# Shaping a minibinder against a bacterial nucleotidyl transferase domain

The target is a bacterial protein containing a polymerase nucleotidyl transferase domain; the sequence here may cover just one domain.

Target sequence: MNKELIEKLKKLKPVLKEKFGIEEFAVFGSQVRDDFHKNSDIDIVLIKVAKKDYFNRLKAKYFLEKVLNVKVDLGYYDSMREIIKEEISKDIFYV

Its binding site is mostly helical, with aromatic and aliphatic side chains set among charged ones, chiefly lysines. The binder has 87 residues and faces this site mainly through helices 1, 3 and 4.

Starting binder: SNESLEEIMRNEEKIEKAMDFLFEELKKFKSPKEVRENIENLKRKSYRYMRERLGMSEKETEYVLRLLFENLDEFLTDQERKLREAQ

The predicted pose of the binder on its target:
């Protein structure tokens, strides 16, 4: 687990809520497993958002990429197929 | 990132304007197919707007152009699906 990233995301949580309406989110994949590296993308799933909005998601993605200096993928949990939800549950950390 | 919160928010405003520009340009097309047929012109218009009207640097413009158009294909695909379901 990338503990440095998790601590950074915890500090960003209030801004993500205030500016982008992201109320609950989790990290999954390589950043939660032991196989991450410097260039590993950050996979984030949005658990609870005030409003699903394509352009608001783009703004949040841009903000996170600029602050974290790495590519960030944002997806909506509610839009995932059940089999994908089961797969990410193995390597997920709710921030 | 060493970028200050004020600097990030200032850049966010320019990016929001670039997104608004793209959204207004997309309204000019009647279908996702028409958008795909004009994608290169749309990229050029967006580039010029960001560089000339917003004063964004070449590096910032190229990053935002990639951000906007990388995700646009997903959006157009979803719109095509919705159009098929409505017919």
């Amino acid at each position: 687990m990338n503990k440095e990233l998790i601590e950074k995301l915890k500090k960003l949580k209030p801004v993500l809520k205030e500016k982008f309406g992201i109320e609950e989110f989790a990290v999954f994949g390589s950043q939660v497993r032991d196989d991450f590296h410097k260039n590993s993308d950050i996979d984030i799933v949005l658990i609870k958002v005030a409003k699903k909005d394509y352009f608001n998601r783009l703004k949040a993605k841009y903000f996170l990429e600029k602050v974290l200096n790495v590519k960030v993928d944002l997806g909506y949990y509610d839009s995932m197929r059940e089999i994908i939800k089961e797969e990410i549950s193995k390597d997920i950390f709710y921030v | 990132s060493n970028e200050s919160l004020e600097e990030i928010m200032r850049n966010e405003e320019k990016i929001e304007k670039a997104m608004d520009f793209l959204f207004e340009e997309l309204k000019k097309f009647k279908s996702p197919k028409e958008v795909r047929e004009n994608i290169e012109n749309l990229k050029r218009k967006s580039y010029r707007y960001m560089r000339e009207r917003l004063g964004m640097s070449e590096k910032e413009t190229e990053y935002v152009l990639r951000l906007l158009f990388e995700n646009l294909d997903e959006f157009l695909t979803d719109q095509e699906r919705k159009l098929r379901e409505a017919q």

All structures and effects on binding here are computational judgments of a modelled interface, not measurements. Each round mutates the parent sequence, meaning the best design so far. Target residues are always labelled as such, and all others belong to the binder.

## The surface around target L58

Round 1. What happens when E60L+L68F makes helix 3 more hydrophobic?

Prediction: The pair is expected to weaken binding, so the parent sequence stays. E60 has no stable contact beforehand, and L68 only grazes target Y54 and L58. The variant cannot be placed reliably on the target, leaving the cause unclear.

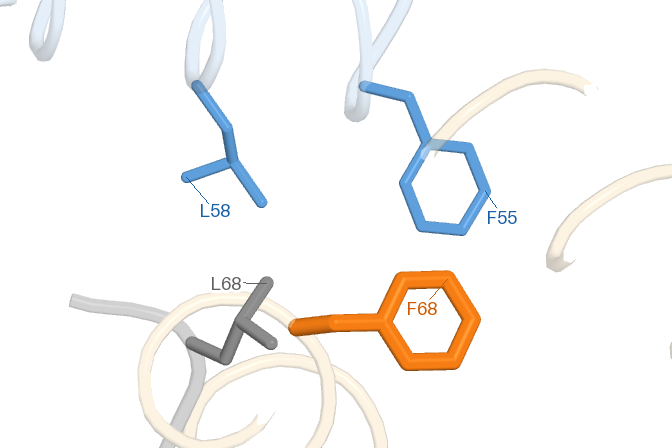
L68F near target F55 and L58, with the old side chain gray, the new one orange and target residues blue. Throughout, dashed lines are the polar contacts of just the one model drawn; the text follows the consensus of the predictions, so the two can differ.

Round 2. How about M19Y+L67I, in helices 1 and 3?

Prediction: This is computed to destabilize the complex greatly and is set aside. In the parent sequence, M19 lies against target F55, L58 and K59, and L67 against target L58, K61 and Y62. No dependable pose emerges afterward. A rigid ring or a differently branched side chain could spoil that fit, but neither is tested alone.

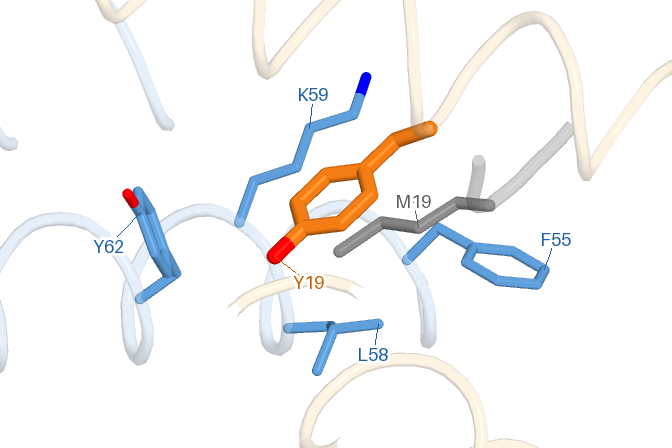
M19Y beside target F55, L58, K59 and Y62.

## Helix 1 and the approach to helix 4

Round 3. What follows when E12L replaces an acid in helix 1 with leucine?

Prediction: The mutation is predicted to strengthen binding and joins the parent sequence. E12 touches target F20, whereas L12 also reaches target K59 and Y62. A nonpolar side chain probably suits these aromatic surroundings better than a carboxylate, which is costly to pull from water. The gain comes despite losing a salt bridge from E70 to target K71 and a backbone hydrogen bond from L72 to target Y54.

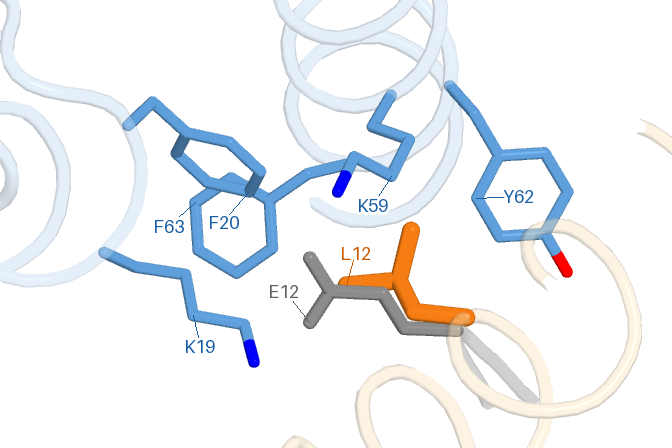
E12L among target K19, F20, K59, Y62 and F63.

Round 4. Where does N11Y+D78I, in helices 1 and 4, take the design?

Prediction: Modelled binding diminishes, and neither mutation is kept. Y11 still rests on target Y62 but lacks the hydrogen bond N11 makes to it. I78 meets target Y54, where D78 has no lasting contact. The lost bond may outweigh the added packing, though the two effects are not separated.

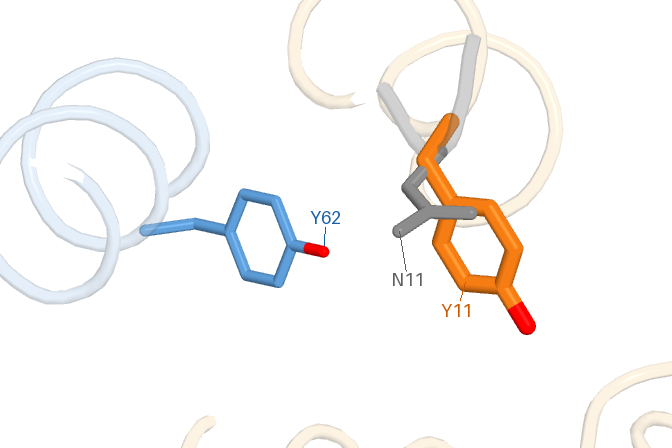
N11Y next to target Y62.

Round 5. What of M19Q+N71E, in helix 1 and the loop before helix 4?

Prediction: Binding is expected to stay about level, and the parent sequence stands. Q19 retains methionine's contact with target F55, hydrogen-bonds to that residue's backbone and reaches target L58. E71 keeps asparagine's contact with target L58, adding target Y54 and a salt bridge to target R57. However, E16 loses its salt bridge to target K59, so gains and losses may cancel.

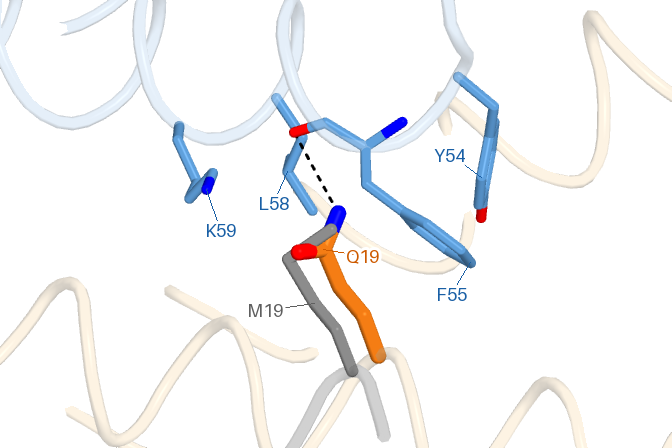
M19Q with target Y54, F55, L58 and K59.

Round 6. And if the loop mutation comes with a smaller helix 1 residue, as L12A+N71E?

Prediction: Computed binding hardly moves, and the pair is not adopted. Of leucine's partners, A12 keeps only target Y62, while M9 takes up target F20. E71 again pairs with target R57, but E74 gives up its own bridge there. Perhaps removing glutamate from position 12 matters more than leucine's bulk, although the new contacts could be compensating.

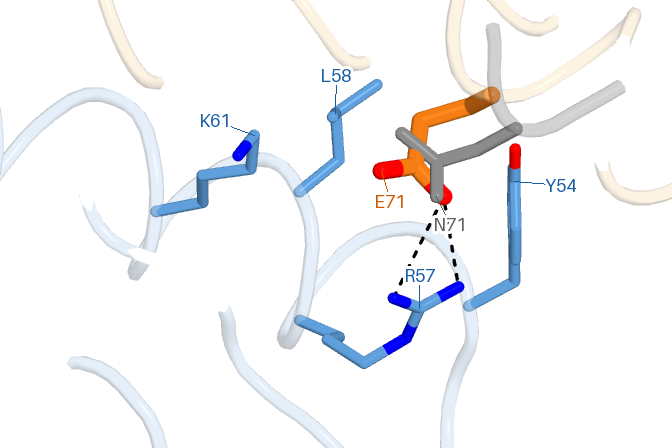
N71E near target Y54, R57, L58 and K61.

Round 7. How does the complex respond to I15V+F75M, which trims a helix 1 side chain and removes a helix 4 ring?

Prediction: The pair is predicted to stabilize the complex, and both mutations carry forward. V15 sits against target Y62 just as I15 does. F75 only brushes target Y54, and M75 has no consistent partner in this model. With N11 also losing its hydrogen bond to target Y62, the contacts do not explain the improvement.

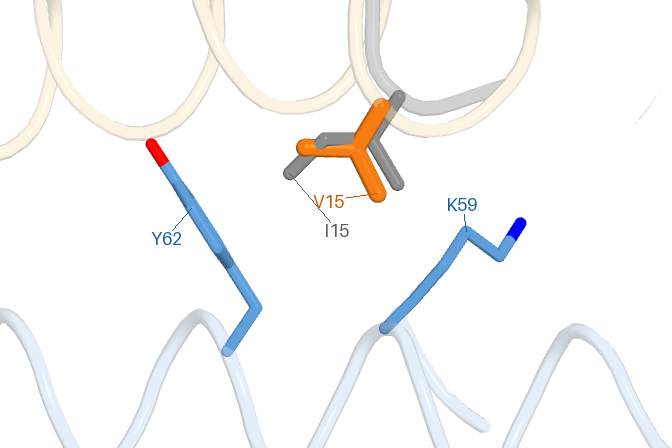
I15V beside target K59 and Y62.

## Helix 3 opposite target K61

Round 8. What does a positive charge in helix 3, L67R, do?

Prediction: It is expected to weaken binding sharply and is dropped. L67 nestles against target K61 and Y62. Arginine reaches target L58 and forms a salt bridge with target E65, but leaves target Y62 and brings its charge close to target K61. Repulsion and lost packing on the ring plausibly cost more than the bridge returns.

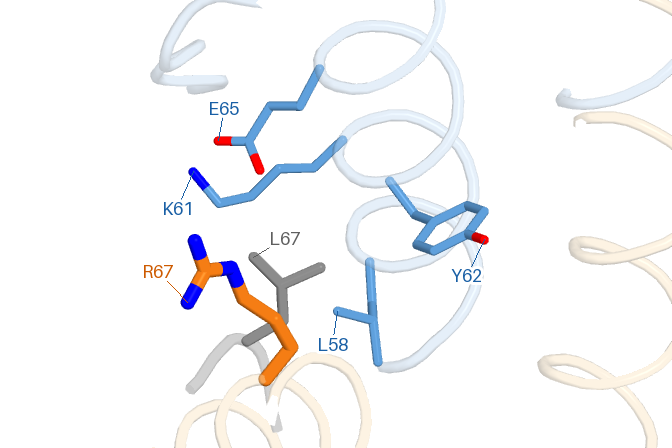
L67R among target L58, K61, Y62 and E65.

Round 9. Does the answer change with a neighbouring aromatic, in L67R+L68F?

Prediction: Modelled binding again falls far below that of the parent sequence, which is retained. F68 packs against target L58, which L68 only skims. R67 still pairs with target E65 but now sits near the positive charges of both target K61 and K71, and L12 loses target K59 and Y62. Since L67R alone causes a large drop, it is the likely main cause.

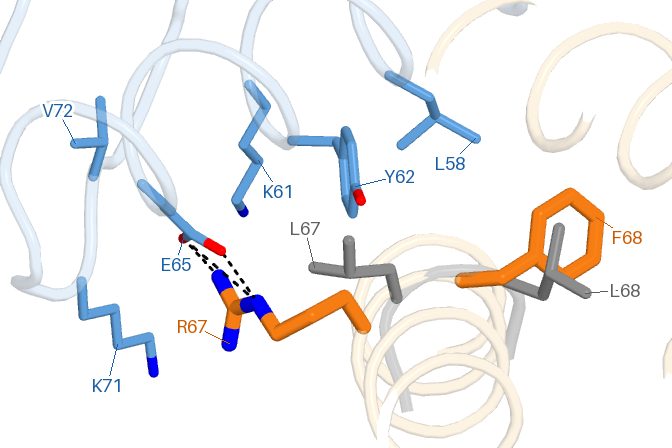
L67R+L68F with target L58, K61, Y62, E65, K71 and V72.

## Helix 1 opposite target F55 and K59

Round 10. What comes of removing a charge from each of helices 1 and 3, with D20I+R66N?

Prediction: This is predicted to boost binding and becomes the parent sequence. I20 settles against target F55, which D20 scarcely reaches. N66 gives up arginine's marginal contact with target E65. Either the added packing or the removal of an arginine near a lysine-rich surface could help; the pair cannot tell us which.

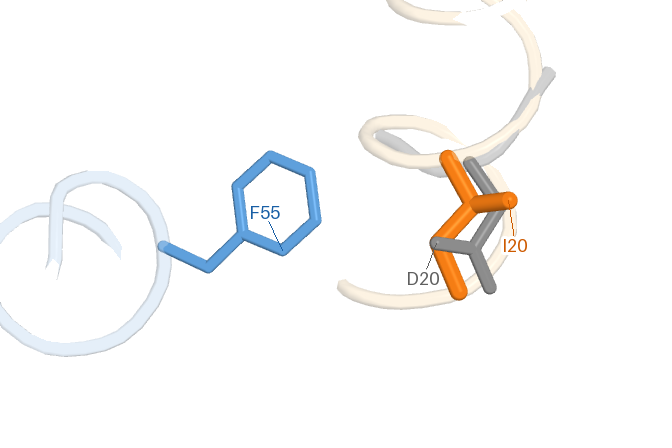
D20I next to target F55.

Round 11. What if another helix 1 acid becomes leucine, in E16L?

Prediction: The mutation is computed to destabilize the complex severely and is rejected. E16 both lies along target K59 and forms a salt bridge with it. Leucine cannot supply that charge pairing, and the variant has no trustworthy bound pose. Unlike E12, this glutamate appears to help anchor the helix.

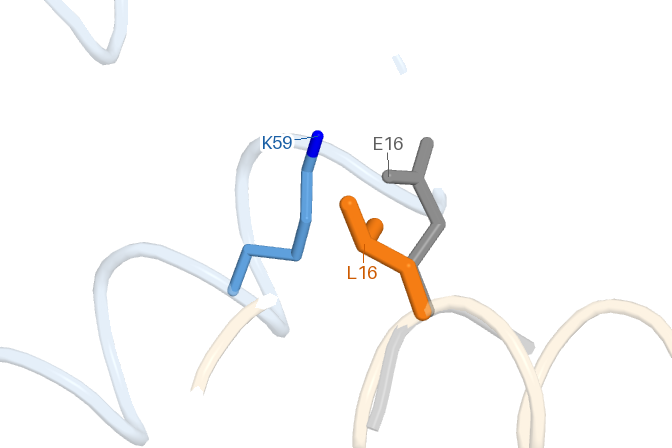
E16L near target K59, with the variant laid onto the earlier design's pose.

## Around target Y62 and along helix 1

Round 12. How does L5I+Y63L fare, in helices 1 and 3?

Prediction: It is expected to diminish binding, so the parent sequence holds. L5 packs against target F63, while I5 hardly reaches it. L63 keeps target Y62 but loses tyrosine's contact with target K66 and its hydrogen bond to target E65. Both positions give something up, and either could be responsible.

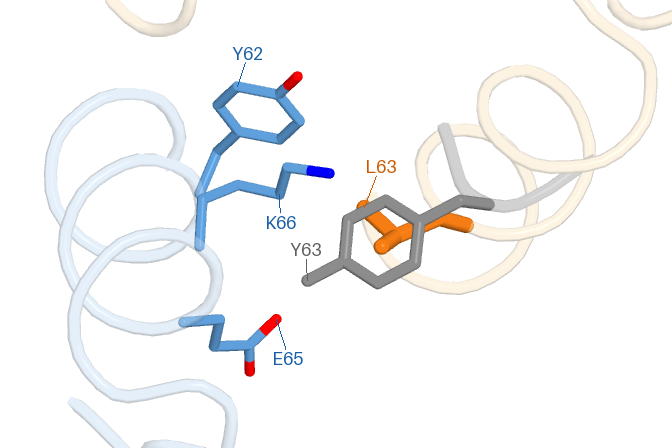
Y63L beside target Y62, E65 and K66.

Round 13. What about S1I+L67F, at the N-terminus and in helix 3?

Prediction: Computed binding is essentially unchanged, and neither mutation is taken up. S1 lightly touches target K66, whereas I1 leans on target V67. F67 preserves leucine's contacts with target L58, K61 and Y62 and adds target E65. Losses elsewhere, including M19 against target F55, may offset these additions.

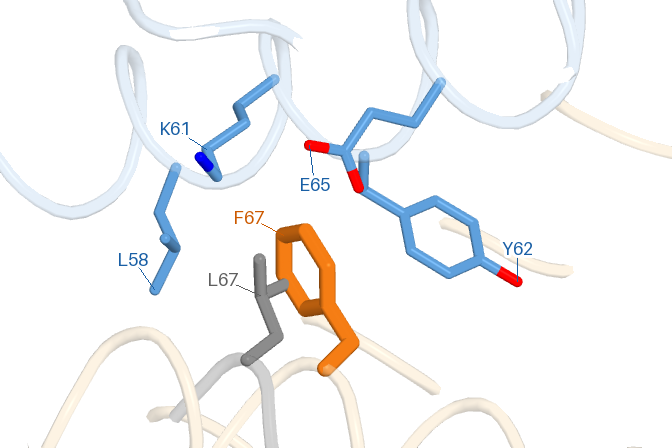
L67F among target L58, K61, Y62 and E65.

Round 14. Does L67M+N71E, in helix 3 and the following loop, shift the balance?

Prediction: The complex is predicted to be about as stable as before, leaving the parent sequence in place. M67 holds target K61 and Y62 but lets go of target L58. E71 replaces asparagine's hydrogen bond to target R57 with a salt bridge, possibly an even trade between polar interactions.

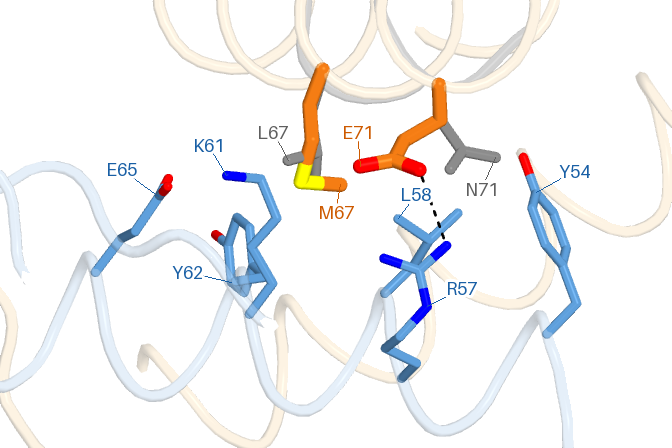
L67M+N71E with target Y54, R57, L58, K61, Y62 and E65.

Round 15. What should we expect from K17M in helix 1?

Prediction: Modelled binding stays much the same, and the mutation is not kept. Neither lysine nor methionine makes a persistent target contact here, which probably explains the indifference.

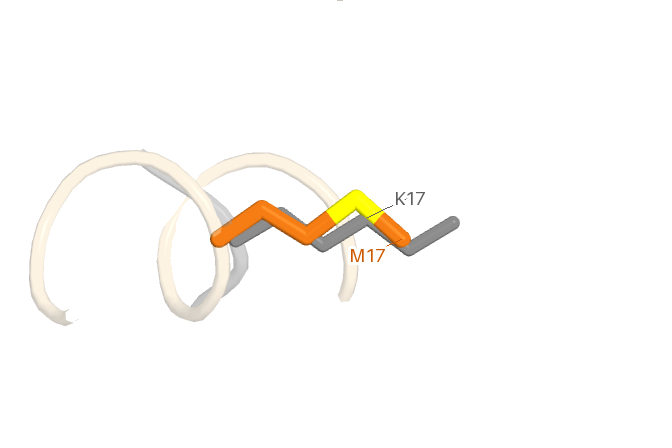
K17M, with no target residue close enough to be drawn.

Round 16. Suppose a helix 1 side chain shrinks and a helix 3 side chain grows: what does F23V+L67W give?

Prediction: The pair is predicted to weaken binding and is discarded. V23, like F23, touches target F55. W67 keeps leucine's partners and adds a hydrogen bond to target E65. Elsewhere, contacts both form and break, with M19 losing target K59 and E60 its hydrogen bond to target Y62. Tryptophan's bulk may shift the interface, or valine may cover target F55 less well.

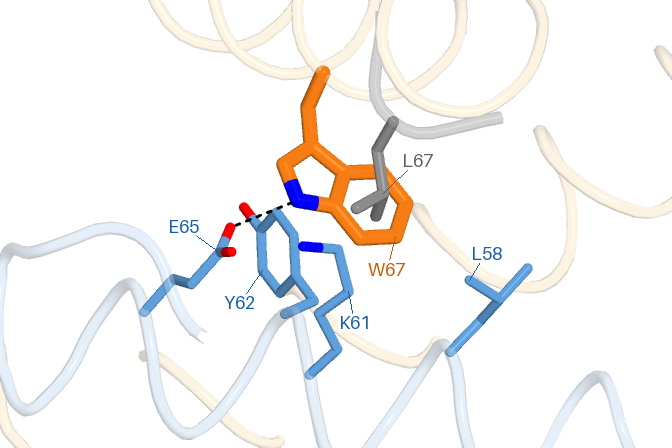
L67W beside target L58, K61, Y62 and E65.

Round 17. What does L67M do by itself in helix 3?

Prediction: Binding is expected to hold steady, so the parent sequence keeps leucine. Methionine again retains target K61 and Y62 while losing target L58, so a flexible nonpolar chain seems adequate. Comparison with round 14 suggests that N71E adds little there.

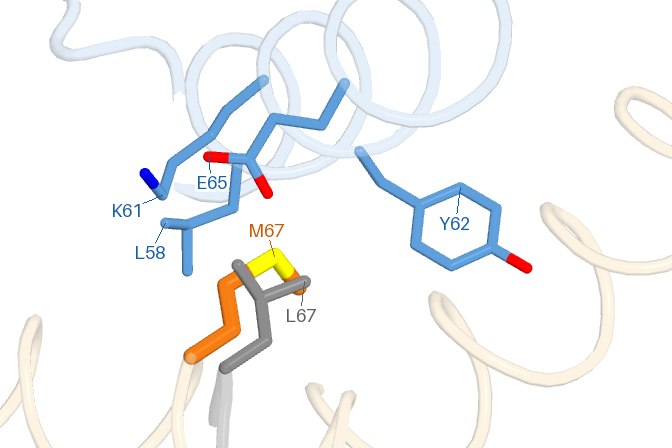
L67M near target L58, K61, Y62 and E65.

## The edge at target F55

Round 18. What results when I20D+F23K puts two charges into helix 1?

Prediction: The pair is predicted to strengthen binding and is carried forward. Returning to D20 removes isoleucine's contact with target F55, while K23 touches that ring as F23 does, presumably through its hydrocarbon stem. L22 now meets target F55, V64 meets target Y62, and L68 gains a backbone hydrogen bond to target Y54, although N11 and N71 lose contacts. D20 and K23 lie about a helical turn apart and might stabilize the helix by pairing, but neither can be credited alone. The outcome also shows that I20 is dispensable in this setting.

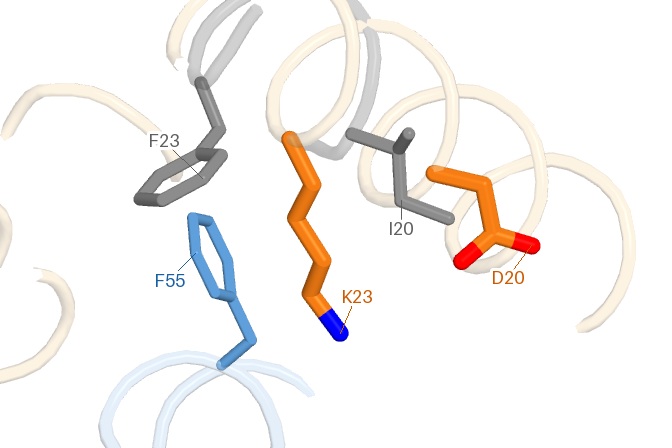
I20D+F23K beside target F55.

## The whole interface

The best design overall comes from round 18. It differs from the start by E12L+I15V+F23K+R66N+F75M, and its predicted binding is far better, with a confidently modelled interface.

Final binder: SNESLEEIMRNLEKVEKAMDFLKEELKKFKSPKEVRENIENLKRKSYRYMRERLGMSEKETEYVLNLLFENLDEMLTDQERKLREAQ

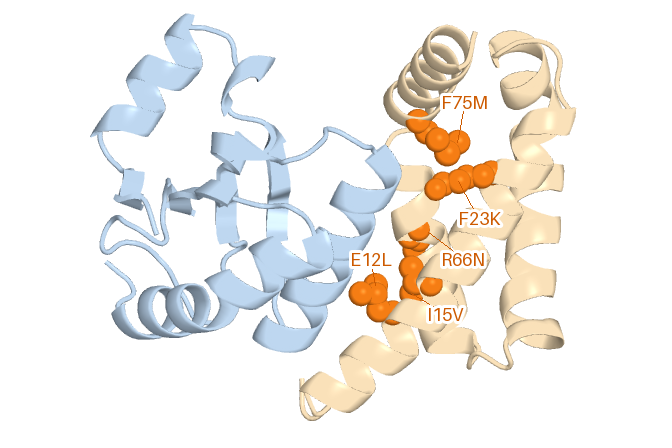
The final complex, with the target pale blue, the binder pale orange and side chains that differ from the start as orange spheres.

What does this target want from a binder? The predictions favor a nonpolar stripe along helix 1. L5, I8 and M9 cover target F63, an uncharged residue at 12 and valine at 15 meet target Y62, and M19 spans target F55, L58 and K59. At the end of the stripe, L22 and K23 meet target F55 without needing a ring of their own.

On helix 3, they favor keeping Y63, which combines packing with a hydrogen bond to target E65, and a moderately sized nonpolar residue at 67. Leucine and methionine perform alike there, and phenylalanine is tolerated in the pairing tried.

Acids are favored where they have a basic partner, most clearly E16 with target K59. In the final model, E70 and E74 also pair with target R57, and E60 with target K66. A further acid at 71 brings no evident gain.

The clearest things to avoid are arginine at 67, leucine in place of E16 and glutamate at 12. Tyrosine at 11 or 19, leucine at 63, isoleucine or tryptophan at 67 and phenylalanine at 68 also warrant caution, although their predicted penalties appear only alongside other mutations.